# Nanobody substitutions against a helix-turn-helix regulator

The target is a helix-turn-helix transcriptional regulator from Gammaproteobacteria.

Target sequence: MDTAAFRKKLGHRIKVRRVELDLKQEELGAVIGVPQSQISEWEIGRRALKIEQAMDIARGLKTTVAYLVGESENRAG

Starting nanobody, numbered sequentially along the chain: QVQLQESGGGLVQAGGSLRLSCAASGRISSRFSSGWFRQAPGKEREFVAAVSWNGGNTYYADSVKGRFTISRDNAKNTVFLQMNSLKPEDTAVYYCAGLDLYRPGSGYDIFDYWGKGTQVTVSS

Backbone model:
């Protein structure tokens, strides 16, 4: 899987979990401490995630880094 | 563990103001994000406002934008909700909520810690 395809898969998983929690991008951003635009860029695969950011996202979305990166199918932790 | 306690609720006439406080006690981490929710009788709980652990990002529901302000005082582990230009539709029980980003979690609720709520009643 190339880098662009990987980012798109990761971004889709962020979106799936956010929607499952009934959260707007701006709500998630306020909780994890990033602007809404950064959530949007991650969800469409336009921005790379640092490992620290993946940890914060997983915590806010009540999921795991393993799910976000495609190593697990367990969305709810 | 963390305990959250709201205060500052009460009865106020439309157009008035109230300031809610949420005091956190226990082991409060440096990555503790906070929010306010409200629930009126017969309605679903509504996400009202949030502020990030570093204070740099905020959220407000459209129904309260321009009237409510969330703020935090990290030295006191306290979050505030300043509510101005209150309307009868703001009548609800207001809940403080918190999330510790250093703790792993699971499930379908973003916040792990909740206060018992404080009643706000806005008379017309």
């Amino acid at each position: 899987m190339d880098t662009a395809a990987f980012r798109k898969k990761l971004g889709h998983r962020i979106k799936v979990r956010r929607v499952e929690l009934d959260l707007k991008q701006e709500e998630l951003g306020a909780v994890i401490g990033v602007p809404q635009s950064q959530i949007s860029e991650w969800e469409i695969g336009r921005r790379a995630l640092k490992i620290e950011q993946a940890m914060d996202i997983a915590r806010g979305l009540k999921t795991t880094v393993a799910y976000l990166v495609g190593e697990s199918e367990n969305r709810a932790g | 563990q963390v305990q959250l306690q709201e205060s500052g609720g009460g009865l106020v006439q439309a157009g008035g103001s109230l300031r809610l406080s949420c005091a956190a006690s226990g082991r409060i981490s440096s990555r503790f994000s906070s929010g306010w929710f409200r629930q009126a009788p017969g309605k679903e709980r509504e996400f009202v406002a949030a502020v990030s652990w570093n204070g740099g990002n905020t959220y407000y529901a459209d129904s309260v934008k321009g009237r409510f302000t969330i703020s935090r005082d990290n030295a006191k582990n306290t979050v505030f909700l300043q509510m101005n230009s209150l309307k009868p539709e703001d009548t609800a029980v207001y809940y403080c909520a918190g999330l510790d980003l250093y703790r792993p979690g699971s499930g379908y609720d973003i916040f792990d810690y909740w206060g018992k709520g404080t009643q706000v009643t806005v008379s017309s």

All structures and outcomes here are computational predictions, untested by experiment.

## CDR2 and the middle of CDR3

The first design makes V51L and Y59N in the binder's CDR2. V51 grazes target A30, while Y59 lies against target E26 and E27 and hydrogen-bonds to E27. The pair is computed to be unfavorable. L51 stays marginal, N59 reaches only E26, and binder F47 also leaves E27. Asparagine is probably too short to replace the tyrosine, though neither substitution is tested alone.

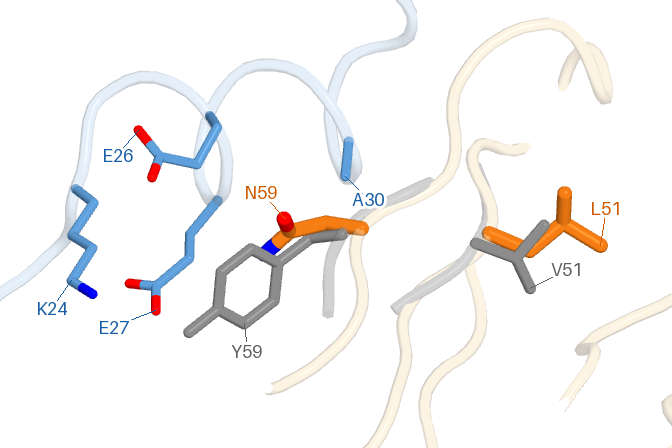
Y59N and V51L near target E26, E27 and A30, with old side chains gray, new ones orange and target residues blue. Here and below, any dashes link polar atoms that lie close in one sampled model; the text counts only contacts that most of the models share.

Next come Y102N and S106H in CDR3, where Y102 brushes target R59 and S106 skims target K62, A76 and G77. This is predicted to be advantageous and becomes the working design. N102 remains peripheral, H106 rests on G77, and the backbone of binder L101 gains a hydrogen bond to R59, although binder I110 slips off target V31. The loop may sit better, through either substitution or both.

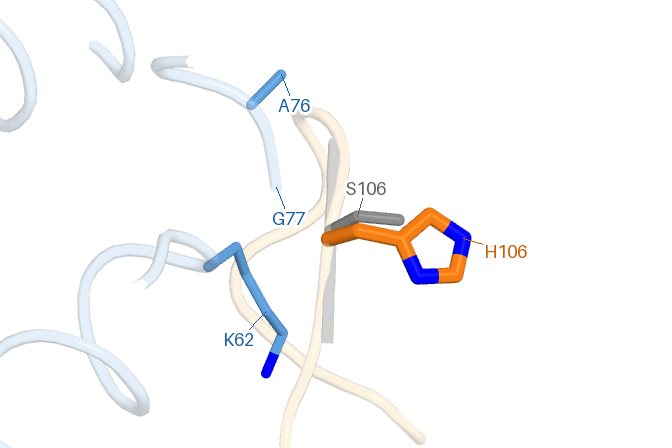
S106H beside target K62, A76 and G77.

L101N and R103E alter the same loop. L101 packs against target I32 and R59 besides making its backbone bond, and R103 now only grazes R59. The prediction is severely damaging. N101 loses both packing and bond, and E103 forms no salt bridge with R59. A polar amide likely suits I32 poorly, but the charge reversal may contribute.

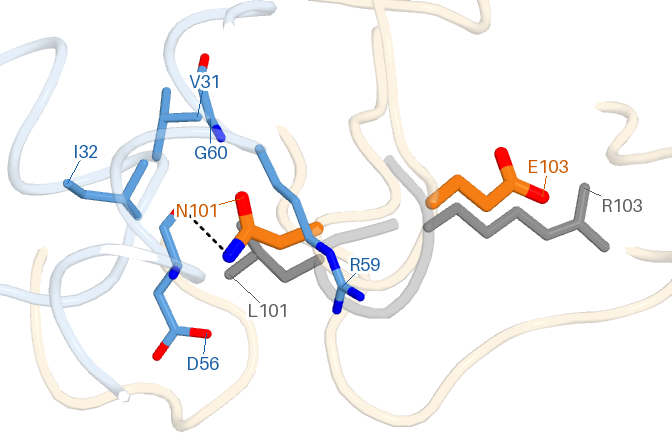
L101N and R103E near target I32, D56 and R59.

The following design pairs S52F with L99Y. Binder S52 shares a backbone-to-backbone hydrogen bond with target A30, and L99 leans on target V31. Together they are computed to be unfavorable. Both rings reach V31, and Y99 and binder W53 bond to its backbone, but the A30 bond disappears and binder S33 loses its hold on V31. The added bulk seems to displace better contacts than it creates.

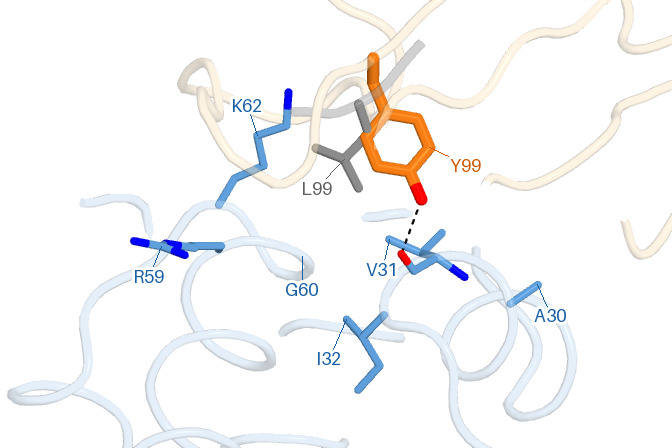
L99Y near target V31, R59 and G60.

## CDR3 near target K62 and the C-terminus

G107V and D112G replace a binder glycine whose backbone bonds to target R17 and A76, and an aspartate that forms a salt bridge with target K62. The combination is predicted to be highly damaging, leaving no reliable docking arrangement. Valine may forbid a backbone shape that glycine allows, and G112 cannot pair with the lysine. Either could be responsible.

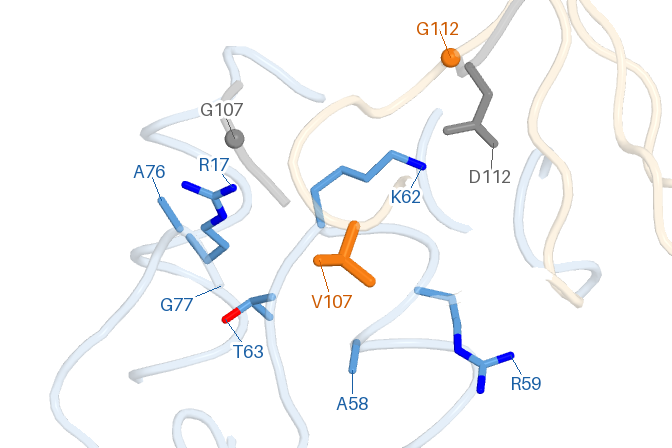
G107V and D112G, overlaid on the earlier pose, with target R17, K62 and A76.

In another design, H106V changes the residue resting on target G77 and D112R changes the partner of target K62. This is computed to be strongly unfavorable, and the model cannot place the binder with confidence. Arginine would put a positive charge beside the lysine, a plausible cause, though the valine's share is unknown.

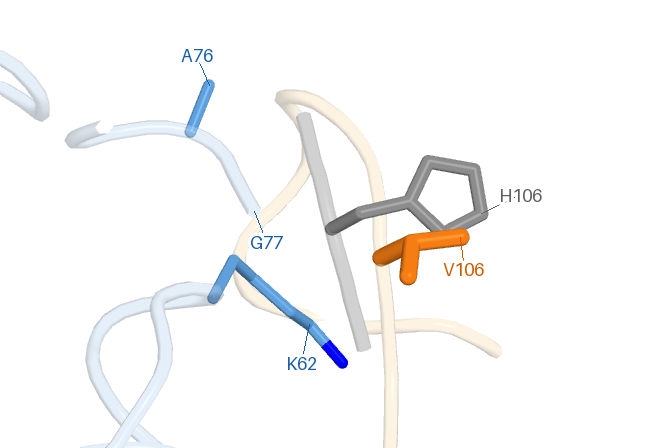
H106V beside target K62, A76 and G77.

## Around target A30 and V31

L99I, on its own, reshapes the CDR3 leucine lying on target V31. It is computed to be favorable and joins the working design. I99 itself makes only glancing contacts, but binder I110 now packs on target V31 and G60, while binder H106 and G107 give up contacts with target G77 and A76. The benefit looks indirect: branching nearer the backbone may let I110 settle.

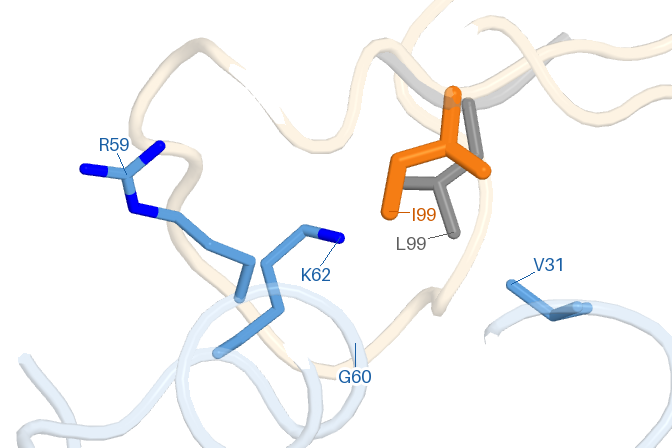
L99I near target V31, R59, G60 and K62.

S52L revisits the CDR2 serine whose backbone bonds to target A30. The substitution is predicted to be very damaging. Leucine packs on A30, but the bond goes, binder S33 lets go of target V31, and binder R31 ends up near the like charge of target R59. Phenylalanine here accompanied the same hydrogen-bond losses, suggesting that a large side chain prevents close backbone approach.

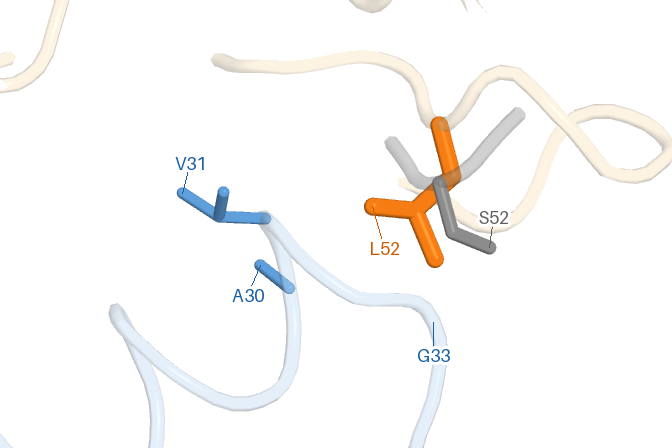
S52L beside target A30, V31 and G33.

A50W and D112W place tryptophans at a CDR2 position just touching target A30 and at the salt bridge to target K62. The result is computed to be deeply unfavorable, with no dependable pose. Crowding near A30, loss of the charge pair, or both could explain it.

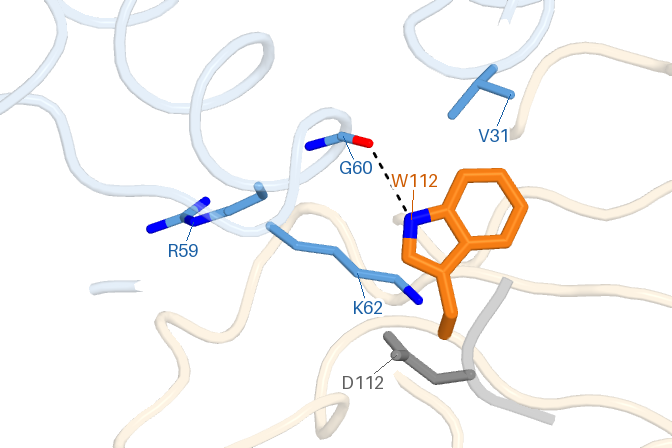
D112W near target R59, G60 and K62.

I110L changes a CDR3 residue that nestles against target L23, V31 and G60 and bonds through its backbone to K62. It is predicted to be tolerated, with essentially no change, and the working design keeps isoleucine. Leucine preserves all these contacts, and binder I99 and L101 close onto V31. This patch apparently accepts either shape of a similarly sized hydrocarbon.

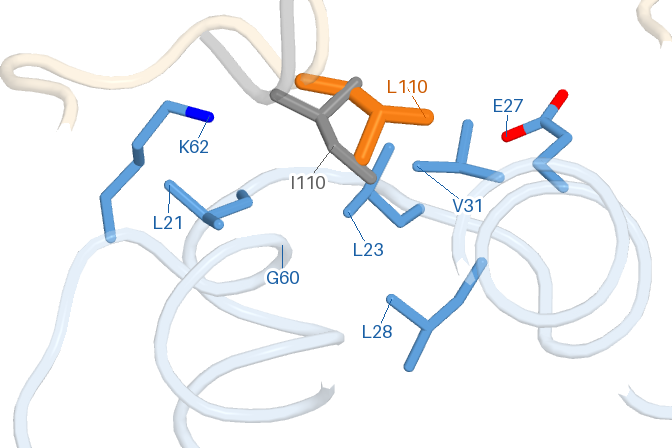
I110L among target L23, V31, G60 and K62.

I99R and I110A come next, taking away that same I110 side chain along with the light touch of I99 on target V31, R59, G60 and K62. A strongly damaging effect is predicted. A110 retains only target L23. R99 packs on V31 and K62 and bonds to the R59 backbone, but brings its charge close to K62, and binder S52 loses its A30 bond. Repulsion and an underfilled hydrophobic patch probably outweigh the new hydrogen bonds.

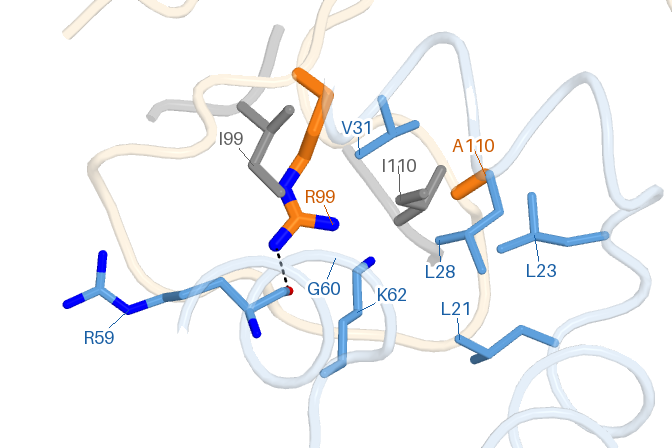
I110A and I99R near target L23, V31, R59 and K62.

## The loops along target V31 to G33 and R59 to K62

N54D in CDR2 and D109S in CDR3 alter residues that only skim the target, at G33 and K62 respectively. The pair is computed to be favorable, and both enter the working design. D54 has no persistent contact and S109 stays marginal, but binder W53 now lies against target I32 and G33. That packing may help, though the contacts do not reveal which substitution brings it about.

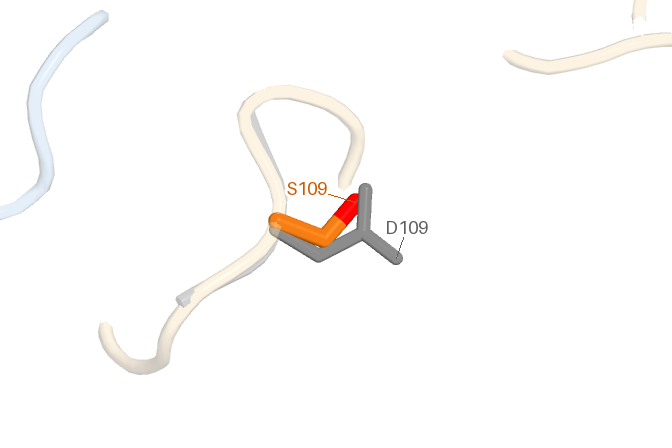
D109S, with no target residue near enough to be drawn.

S33V replaces a CDR1 serine that both touches target V31 and hydrogen-bonds to its backbone. This design is predicted to be damaging. Valine keeps the packing but has no hydroxyl, so the missing bond is the likely cost. Even beside a hydrophobic residue, the useful partner can be the polar main chain.

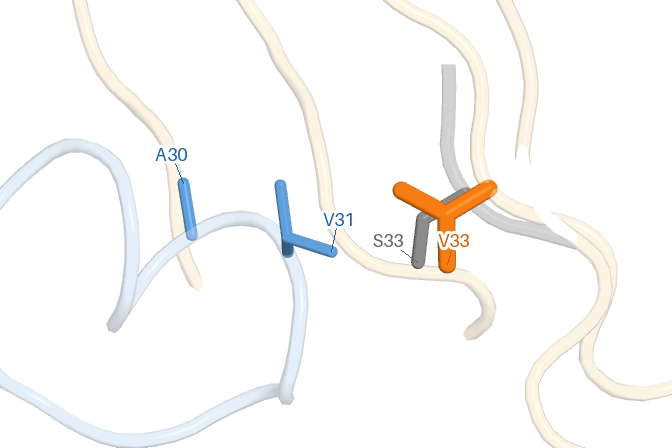
S33V beside target A30 and V31.

With L101G and D112T, the binder changes the leucine that contacts target I32 and R59 and the aspartate paired with target K62. The outcome is computed to be severely unfavorable, and no trustworthy complex emerges. Glycine offers no side chain for packing and threonine no charge, so two anchors are probably lost at once.

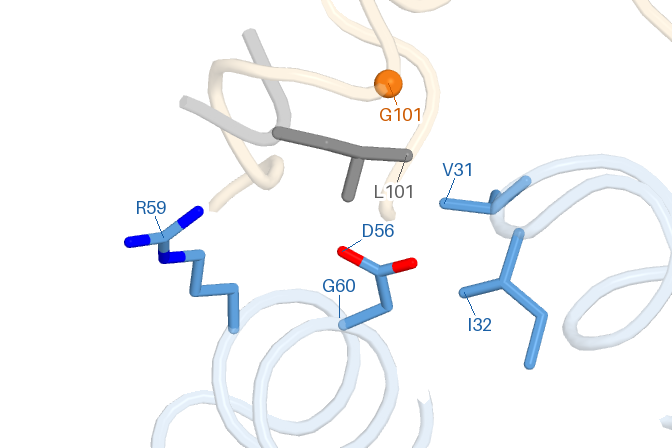
L101G near target V31, I32 and R59.

N102S shortens a CDR3 residue in slight contact with target R59. The swap is predicted to be tolerated but brings no gain, so N102 stays. S102 adds a backbone hydrogen bond to R59, a reminder that an extra contact need not improve a design.

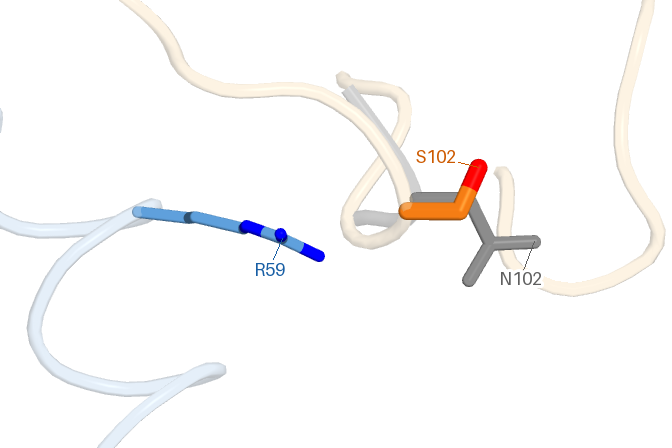
N102S beside target R59.

R103P and I110G affect a binder arginine at the fringe of target R59 and the isoleucine now seated on target L23, L28, V31 and G60. They are predicted to be extremely damaging, and the binder's placement becomes uncertain. Glycine would leave the patch uncovered, while proline may distort the loop.

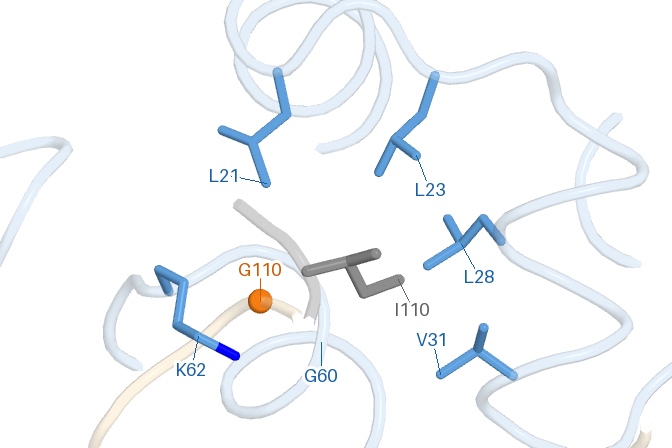
I110G, overlaid on the earlier pose, with target L23, L28, V31 and G60.

L101K and F111G exchange the CDR3 residues that pack on target I32 and V31, respectively. This design is computed to be strongly unfavorable and yields no convincing pose. Lysine would bring positive charge near target R59 and glycine removes an aromatic contact, but their effects cannot be separated.

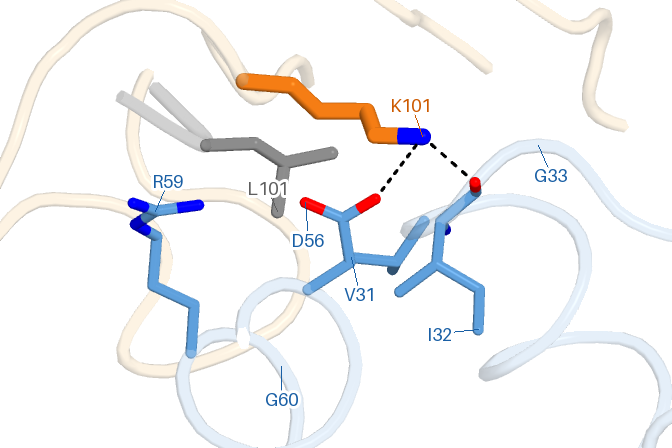
L101K near target I32, D56 and R59.

## What this target wants

The best design carries N54D, L99I, Y102N, S106H and D109S. It is computed to be far more favorable than the start, with a confidently modelled interface.

Final sequence: QVQLQESGGGLVQAGGSLRLSCAASGRISSRFSSGWFRQAPGKEREFVAAVSWDGGNTYYADSVKGRFTISRDNAKNTVFLQMNSLKPEDTAVYYCAGIDLNRPGHGYSIFDYWGKGTQVTVSS

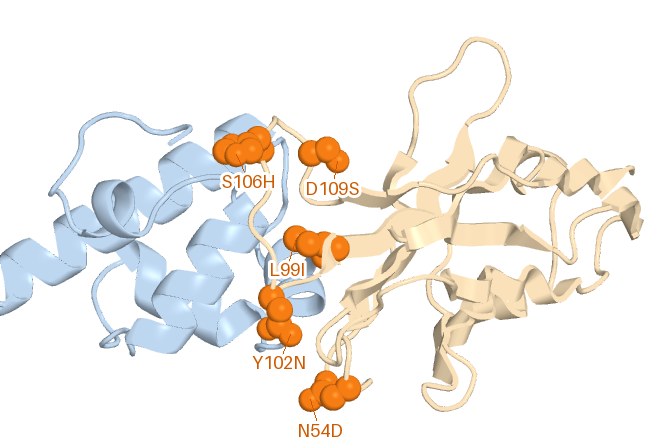
The final complex, with the target pale blue, the binder pale orange and side chains that differ from the start as orange spheres.

The predictions favor hydrophobic cover for the target's L23, L28, V31 and I32, supplied by isoleucine or leucine at binder position 110, together with L101, F111 and W53. Isoleucine does better than leucine at binder position 99. The target backbone at A30 and V31 calls for small residues, with binder S52 allowing a close approach and S33 providing a hydroxyl.

Around this core, the predictions favor keeping binder Y59 and F47 against target E27, R31 paired with target D56, and D112 paired with target K62. Every replacement of D112 loses a reliable pose, although each comes with a second substitution, and R31 and F47 are never varied.

The changes to avoid, on these predictions, are bulk at binder position 52, removal of the hydroxyl at 33, and probably shrinking the CDR3 hydrophobes or adding positive charge near target R59 and K62. The computed gains come from positions at the margins, with the central side chains left intact.